Antibody Fv design against Thalassospira sulfide:quinone oxidoreductase

Target, sulfide:quinone oxidoreductase from Thalassospira: MKRLSDDLTVSPQLPLEAIDEIAKAGYKTIICNRPDDEDPGQPSFAEISAKAEAAGIKAIFQPVVSGNVTDADADAFAANLADAAKPIFAYCRTGTRCTILWSLANAGALPVQDIIKSASDAGYDMSPLLPRIAARA

Starting Fv, numbered sequentially along each chain: VH: QVQLVQSGAEVKKPGASVKVSCKAFGYTFNGALVHWVRQAPGQGLEWVGWILFGSGNTNYAQKFQGRVTMTRDTSISTAYMELSRLRSDDTAVYYCARENQLREVLDIWGQGTMVTVSS VL: DIQMTQSPSSVSASVGDRVTIACRASESIGNLLNWYQQRPGKAPQLLIYAASNLESGVPSRFSGSGSGTDFTLTINSLQPEDFATYYCQQDKNSLLTFGGGTKLEIK

Folding the sequences together gives this model.
Amino acid sequence: MKRLSDDLTVSPQLPLEAIDEIAKAGYKTIICNRPDDEDPGQPSFAEISAKAEAAGIKAIFQPVVSGNVTDADADAFAANLADAAKPIFAYCRTGTRCTILWSLANAGALPVQDIIKSASDAGYDMSPLLPRIAARA
Amino acid sequence: QVQLVQSGAEVKKPGASVKVSCKAFGYTFNGALVHWVRQAPGQGLEWVGWILFGSGNTNYAQKFQGRVTMTRDTSISTAYMELSRLRSDDTAVYYCARENQLREVLDIWGQGTMVTVSS
Amino acid sequence: DIQMTQSPSSVSASVGDRVTIACRASESIGNLLNWYQQRPGKAPQLLIYAASNLESGVPSRFSGSGSGTDFTLTINSLQPEDFATYYCQQDKNSLLTFGGGTKLEIK
């Protein structure tokens, strides 16, 4: 798991057992960007949500298809980031979709080079996304 | 400038294990999947599994469950694949390949490691 | 598992010919299909991604088309360096599957 901002951490898929550690770390919201049944053995959102709610964490389902992150998806993610109790933990298969969503959601709000650097520090190369970030600014 | 360099050829007897390494140059693996794909002589490509380099999360083809272990050492940018209880039909070239983070395609491949299993 | 069926298994053609290779998925994969070229003794190389997008440095004589379950790779004006085996691969999920390959032999 890697912080993108003071309020947001992104992560690959975690096992259900890891949700208790997320609660102990003080996270208030989990956003799932991964559609159900993407890979065999994947915990469903229903299973994640049940475990999260039992631990006092709000779970939000915003699935995004791999390789097809739309501007509408970015807008919805921006609304979730603004409205949800912080700090927020977002996940998909690898964390990449969450990072794309964050990058597009912050277009025009952060300098594009700060977006690229924050993603790179977290291990996600968003530099090829630069024209799209600029277009949304 | 991105390059994946694999360990050298191995000759093993049935029942042994082999561990193949894949070192990245000019790239950090952190947020990317590293896939392992094998090719028996004269045959097609067969997916073995992947490791998410930064976390160590793995996913294996059902055929290899229980016999394959994928690991990594983040300090030296190296991924590993270990295959146990080798048999003659495990004779193949084993490739590592990185998954490009945005396009999610195998854009950079290692040179391959020949593993020969003979009695 | 999503099964990928490639045809033909081999083809013999002359320099300058147009060659078409077919790939069929066992279920709809949208446009999430990649093509690889493998020259003898070398690792596979990405040729086309998302059904129709050429990887950087790939000559324009290569093209890909299709969606859903049926895909084609076309080589216009075959060149001597195109002697290779071609593989399709589904990209809908992370459990990769490849077609059986098509060996292209130059007459």
């Amino acid at each position: 798991m890697k912080r993108l901002s003071d309020d947001l951490t992104v992560s690959p898929q975690l096992p259900l057992e890891a949700i208790d550690e997320i609660a102990k770390a003080g996270y208030k919201t989990i956003i799932c960007n991964r559609p159900d049944d993407e890979d065999p053995g994947q915990p469903s959102f229903a299973e994640i949500s049940a475990k999260a709610e039992a631990a006092g964490i709000k779970a939000i389902f915003q699935p995004v298809v791999s390789g097809n992150v739309t501007d509408a998806d970015a807008d919805a993610f921006a609304a979730n980031l603004a409205d949800a109790a912080k700090p927020i933990f977002a996940y998909c298969r690898t964390g990449t979709r969450c990072t794309i969503l964050w990058s597009l959601a912050n277009a025009g709000a952060l300098p594009v080079q700060d977006i690229i650097k924050s993603a790179s520090d977290a291990g996600y190369d968003m530099s090829p996304l630069l024209p799209r970030i600029a277009a949304r600014a | 400038q991105v390059q994946l360099v694999q360990s050298g050829a191995e000759v093993k007897k049935p029942g042994a294990s082999v561990k193949v390494s894949c070192k990245a140059f000019g790239y950090t693996f952190n947020g990317a999947l590293v896939h392992w794909v094998r090719q028996a002589p004269g045959q097609g490509l067969e997916w073995v599994g992947w490791i998410l380099f930064g976390s160590g999360n793995t996913n294996y083809a059902q055929k290899f469950q229980g016999r394959v272990t994928m690991t990594r050492d983040t300090s030296i940018s190296t991924a590993y694949m270990e295959l146990s209880r080798l048999r003659s039909d495990d004779t193949a070239v084993y490739y590592c390949a990185r998954e490009n983070q945005l396009r999610e395609v195998l854009d950079i491949w290692g040179q391959g490691t020949m593993v020969t299993v003979s009695s | 598992d999503i099964q990928m069926t490639q045809s033909p298994s081999s083809v013999s053609a002359s320099v300058g010919d147009r060659v078409t290779i077919a790939c069929r998925a066992s279920e709809s994969i949208g446009n999430l299909l990649n093509w690889y070229q493998q020259r003898p003794g070398k690792a596979p190389q990405l040729l086309i991604y998302a059904a129709s997008n050429l990887e950087s440095g790939v000559p324009s004589r290569f093209s890909g088309s299709g969606s859903g379950t049926d895909f084609t790779l076309t080589i216009n004006s075959l060149q001597p360096e195109d002697f290779a085996t071609y593989y399709c691969q589904q990209d809908k999920n992370s459990l990769l599957t490849f077609g059986g390959g098509t060996k292209l032999e130059i007459k």

All structures were modelled, and each effect on binding came from a computed interface score rather than a measurement.

Step 1. Heavy-chain Q101D, in CDR-H3, was predicted to weaken binding relative to the starting design, which remained the template. The replacement exchanged a neutral amide for a shorter, acidic side chain. Neither design could be placed reliably on the target, so no contacts explained the result.

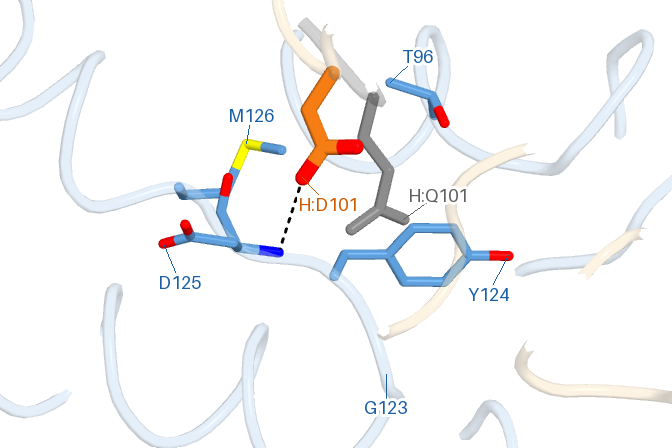
Heavy-chain Q101D, with the old side chain in gray, the new one in orange and target residues, including Gly123, Tyr124 and Asp125, in blue. The close-ups each come from a single predicted structure, whose polar contacts are dashed; only those that persist from model to model count as bonds in the text.

Step 2. Heavy-chain L33Y, in CDR-H1, was inferior by the score and was dropped. It put a larger, aromatic side chain in place of leucine, but the binding mode stayed uncertain and the cause could not be traced.

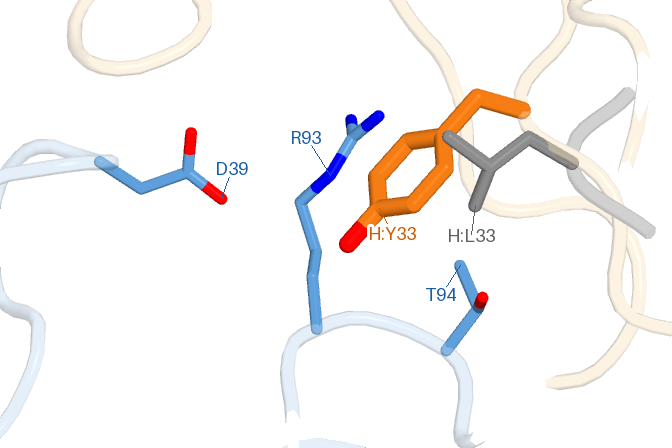
Heavy-chain L33Y with target Asp39, Arg93 and Thr94.

Step 3. The CDR-H3 replacement heavy-chain E104Q was predicted to weaken binding. It removed a negative charge with little change in shape, suggesting that the charge mattered, although neither model was dependable enough to identify a partner. Glutamate stayed.

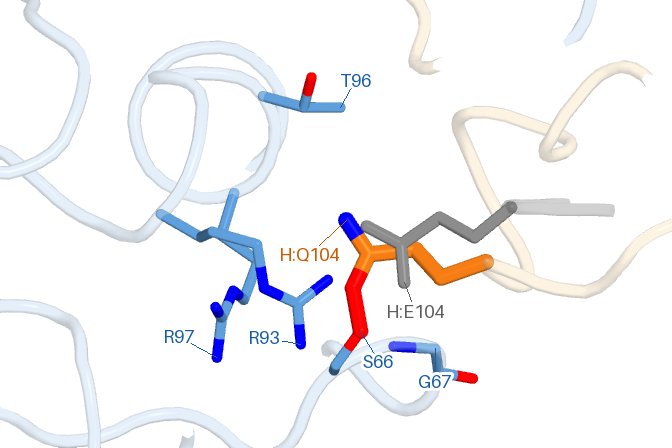
Heavy-chain E104Q with target Ser66, Arg93, Thr96 and Arg97.

Step 4. Light-chain S94Y, in CDR-L3, was inferior to the template by the score and was not kept. A small hydroxyl side chain became a bulky phenol, with no trustworthy complex to interpret before or after.

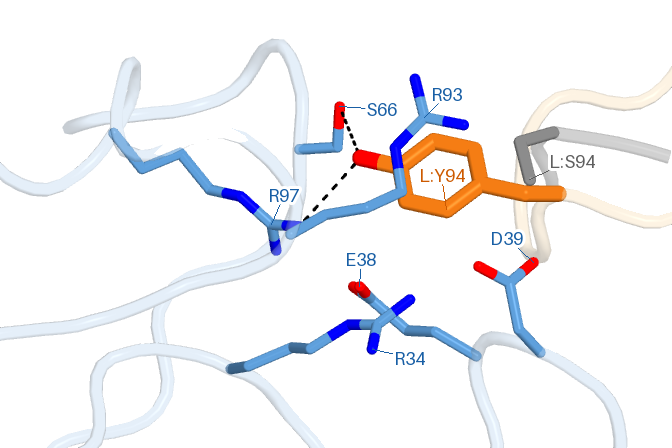
Light-chain S94Y with target Glu38, Asp39, Ser66 and Arg93.

Step 5. Heavy-chain Q101S was predicted to weaken binding, so the template kept glutamine. Serine, like aspartate, shortened this CDR-H3 side chain, which hinted that reach mattered. The placement of the Fv was too uncertain to check this.

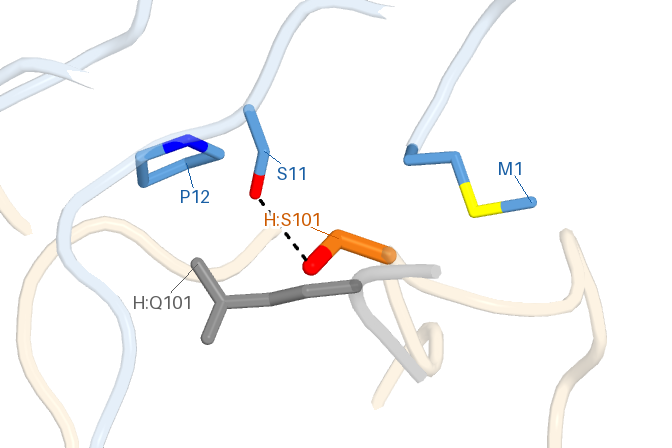
Heavy-chain Q101S, with the old binder laid onto the new pose, beside target Met1, Ser11 and Pro12.

Step 6. Heavy-chain L33A was superior by the score and became the template. The Fv now adopted a credible modelled pose, in which the CDR-H1 alanine only grazed target Arg93. Since alanine added so little contact, and both leucine and tyrosine fared worse, the gain probably came from removing bulk that hindered a close approach to the target.

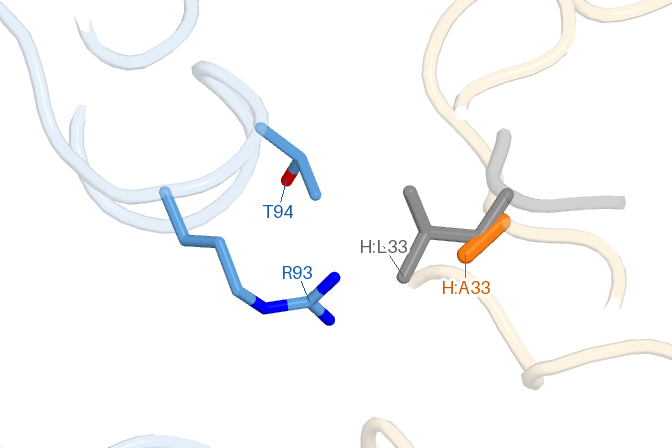
Heavy-chain L33A with target Arg93 and Thr94.

Step 7. Heavy-chain E104R was predicted to weaken binding greatly and was discarded. In the template, this glutamate formed a salt bridge with target Arg93 and a hydrogen bond with target Ser66. With arginine, the complex could no longer be modelled reliably. Reversing the charge presumably turned an attraction into a repulsion, consistent with the earlier cost of neutral glutamine.

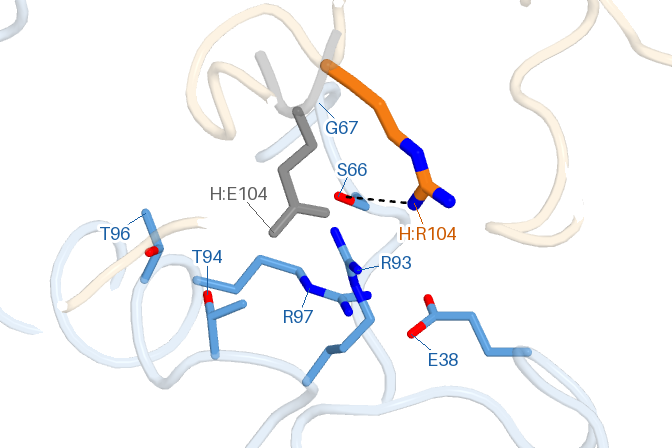
Heavy-chain E104R with target Ser66, Arg93, Thr94 and Arg97.

Step 8. Heavy-chain A33S/light-chain N93R left predicted binding about the same, and the template stood. Heavy-chain Ser33 hydrogen-bonded to target Arg93, while light-chain Arg93, in CDR-L3, rested against target Glu38 as the asparagine had. Elsewhere, heavy-chain Glu104 gained packing against target Ser66, and heavy-chain Gln101 lost its packing against target Tyr124. These shifts may have cancelled, but the effects of the two replacements were not separated.

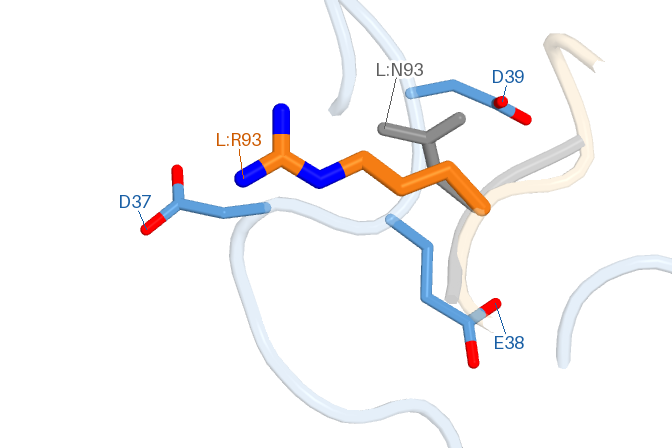
Light-chain N93R with target Asp37, Glu38 and Asp39.

Step 9. Heavy-chain R103S, in CDR-H3, was level with the template by the score and was not adopted. Both side chains merely brushed target Gly67, suggesting that arginine's length and charge contributed little. A hydrogen bond from heavy-chain Asn57 to the backbone of target Gln13 disappeared without evident cost.

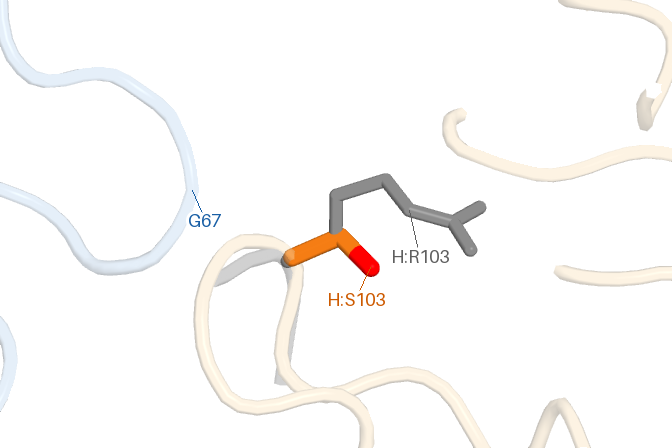
Heavy-chain R103S with target Gly67.

Step 10. Heavy-chain G31N/S55D was predicted to strengthen binding greatly, and both replacements entered the template. In CDR-H1, Gly31 had only skimmed target Thr94, Thr96, Gly123 and Tyr124. Asparagine packed against target Lys2, Gly123 and Tyr124, hydrogen-bonded to the backbone of target Ala122 and Gly123, and added a backbone-to-backbone bond with the latter. An amide suits such exposed peptide groups at the end of a helix. In CDR-H2, Asp55 made only slight contact with target Pro12, as serine had. Heavy-chain Glu104 also gained a hydrogen bond to target Thr94, while heavy-chain Asn57 lost its bond to target Gln13. The contacts pointed toward the new asparagine, but neither replacement was tested alone, so the credit belonged to the pair.

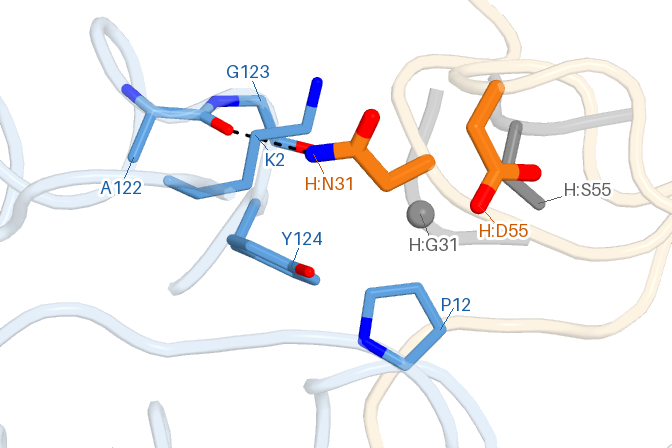
Heavy-chain G31N/S55D with target Lys2, Pro12, Ala122, Gly123 and Tyr124.

Step 11. Heavy-chain E99Q, in CDR-H3, was far inferior by the score and was rejected. The glutamate had formed a salt bridge with target Arg93, and its neutral counterpart left the Fv without a well-defined pose. Because the two side chains are similar in size, the lost charge was the likely cause.

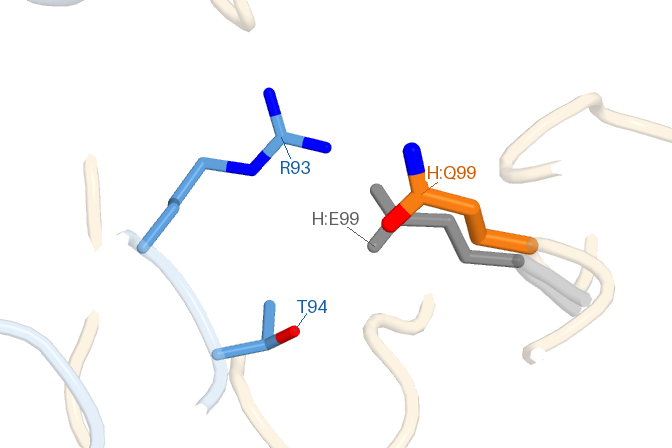
Heavy-chain E99Q with target Arg93 and Thr94.

Step 12. Light-chain S94A/L95A was predicted to weaken binding, leaving the template unchanged. In CDR-L3, Ser94 had hydrogen-bonded to target Asp39 through both backbone and side chain, and had leaned on target Arg93. Alanine made only a backbone-to-backbone bond with target Glu38. Light-chain Leu95 had covered target Asp39 and Pro40, whereas alanine reached only the proline. New packing of heavy-chain Trp50 against target Arg93, and of heavy-chain Leu102 against target Met126, apparently did not compensate. The cost could not be assigned to either replacement alone.

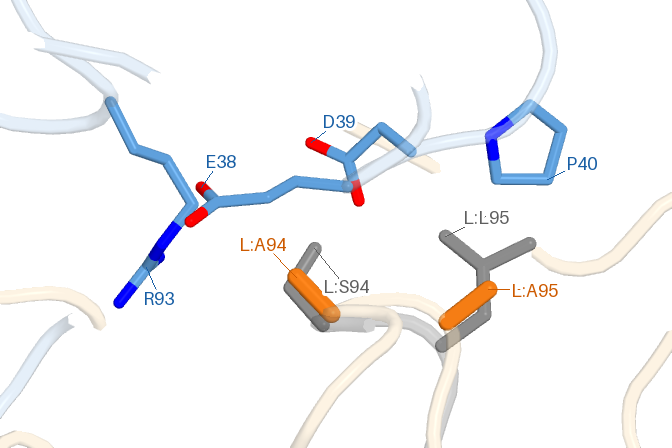
Light-chain S94A/L95A with target Glu38, Asp39, Pro40 and Arg93.

Step 13. Light-chain S94Y, now made on the current template, was inferior by the score and was set aside. Tyrosine kept the packing against target Arg93, but traded serine's bonds to target Asp39 for a hydrogen bond to target Ser66 and a backbone-to-backbone bond with target Glu38. Light-chain Leu95 also lost its packing against target Asp39, and heavy-chain Asn31 lost its backbone-to-backbone bond with target Gly123. As with alanine, disengaging the target aspartate seemed costly.

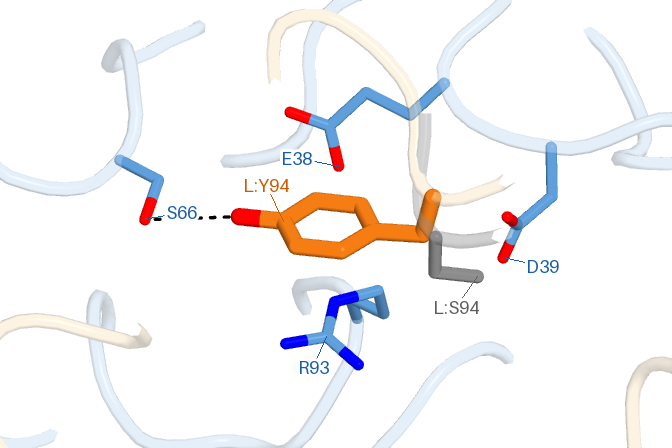
Light-chain S94Y with target Glu38, Asp39, Ser66 and Arg93.

Step 14. With heavy-chain E104S, binding was predicted to weaken sharply, and glutamate was retained. It had formed salt bridges with target Arg93 and Arg97, hydrogen-bonded to target Ser66 and Thr94, and lain against target Thr96. Serine kept only the bond to target Ser66. Together with the glutamine and arginine results, this suggested that the basic site called for a negative charge.

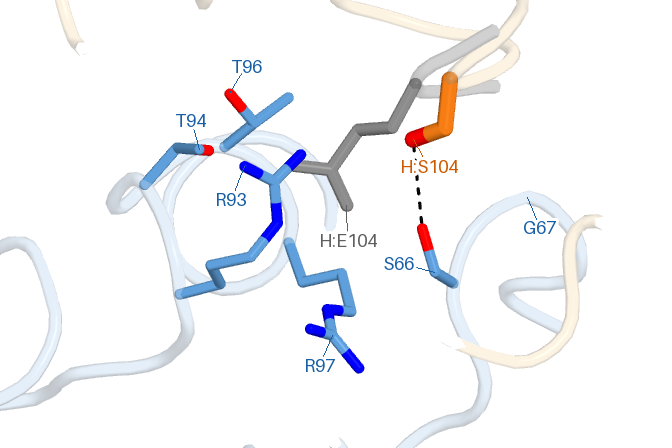
Heavy-chain E104S with target Ser66, Arg93, Thr94, Thr96 and Arg97.

Step 15. Heavy-chain L102I, in CDR-H3, was superior by the score and was carried forward. Leucine had packed against target Ile100, Pro128 and Leu129. Isoleucine kept the latter two and exchanged target Ile100 for Met126. With size and nonpolar character conserved, branching closer to the backbone may have fitted this hydrophobic patch better.

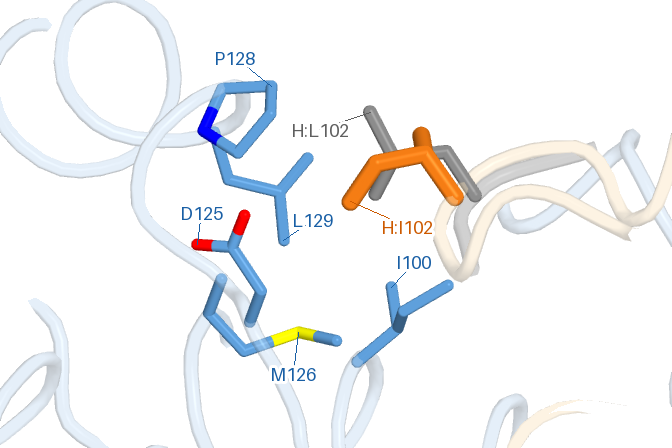
Heavy-chain L102I with target Ile100, Met126, Pro128 and Leu129.

Step 16. Light-chain N31S/N93R made no appreciable difference to the score, and neither replacement was kept. Position 31, in CDR-L1, had no persistent target contact with either side chain. Light-chain Asn93 had lightly touched target Glu38 and Asp39, whereas arginine packed against target Glu38 and hydrogen-bonded to the backbone of target Asp37, forming no salt bridge. Light-chain Ser94 gained a backbone-to-backbone bond with target Glu38. These gains may have been offset by lost packing between heavy-chain Asn31 and target Lys2, and between light-chain Leu95 and target Asp39.

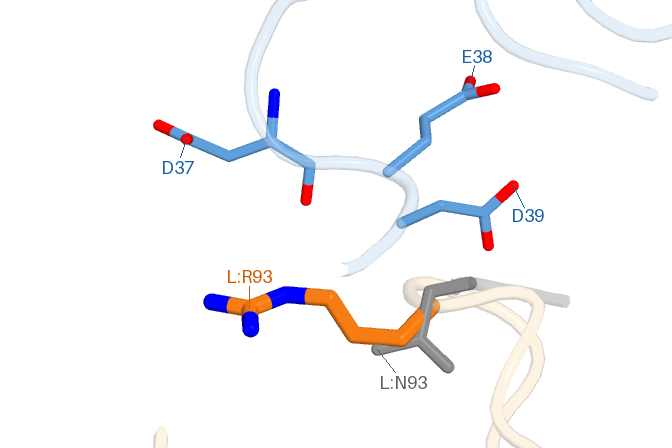
Light-chain N93R with target Asp37, Glu38 and Asp39.

The best design was the template from step 15, carrying heavy-chain G31N/L33A/S55D/L102I and an unchanged light chain. It was far superior to the start by the score, and its interface was predicted with confidence.

Final Fv: VH: QVQLVQSGAEVKKPGASVKVSCKAFGYTFNNAAVHWVRQAPGQGLEWVGWILFGDGNTNYAQKFQGRVTMTRDTSISTAYMELSRLRSDDTAVYYCARENQIREVLDIWGQGTMVTVSS VL: DIQMTQSPSSVSASVGDRVTIACRASESIGNLLNWYQQRPGKAPQLLIYAASNLESGVPSRFSGSGSGTDFTLTINSLQPEDFATYYCQQDKNSLLTFGGGTKLEIK

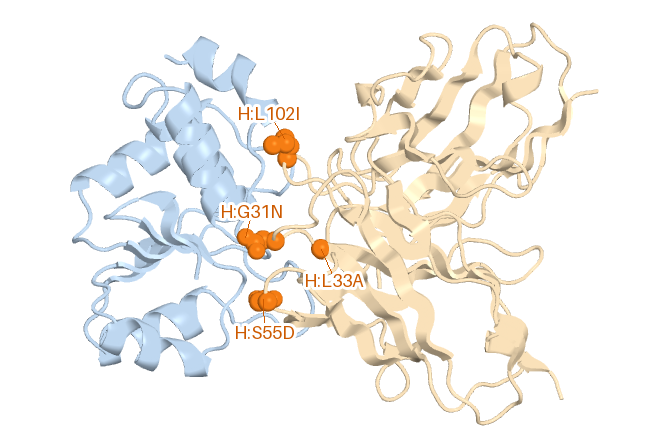
The final complex, with the target in pale blue, the binder in pale orange and side chains that differ from the start as orange spheres.

The predictions favored, above all, glutamates at heavy-chain 99 and 104, both paired with target Arg93, the latter also hydrogen-bonding to target Ser66 and Thr94. Nearby, heavy-chain 33 did best when small. The amides of heavy-chain Asn31, introduced together with Asp55, and Gln101 bonded to the target backbone between Ala122 and Asp125. Isoleucine was preferred to leucine at heavy-chain 102, against target Met126, Pro128 and Leu129. At target Asp39 and Pro40, the models favored a small hydroxyl side chain at light-chain 94 alongside leucine at 95.

The predictions argued against neutralizing either glutamate, placing a positive charge at heavy-chain 104, putting bulk at heavy-chain 33 or light-chain 94, shortening heavy-chain Gln101, or trimming light-chain Ser94 and Leu95 together. The replacements tried at heavy-chain 103 and light-chain 31 and 93 were tolerated but brought no predicted gain.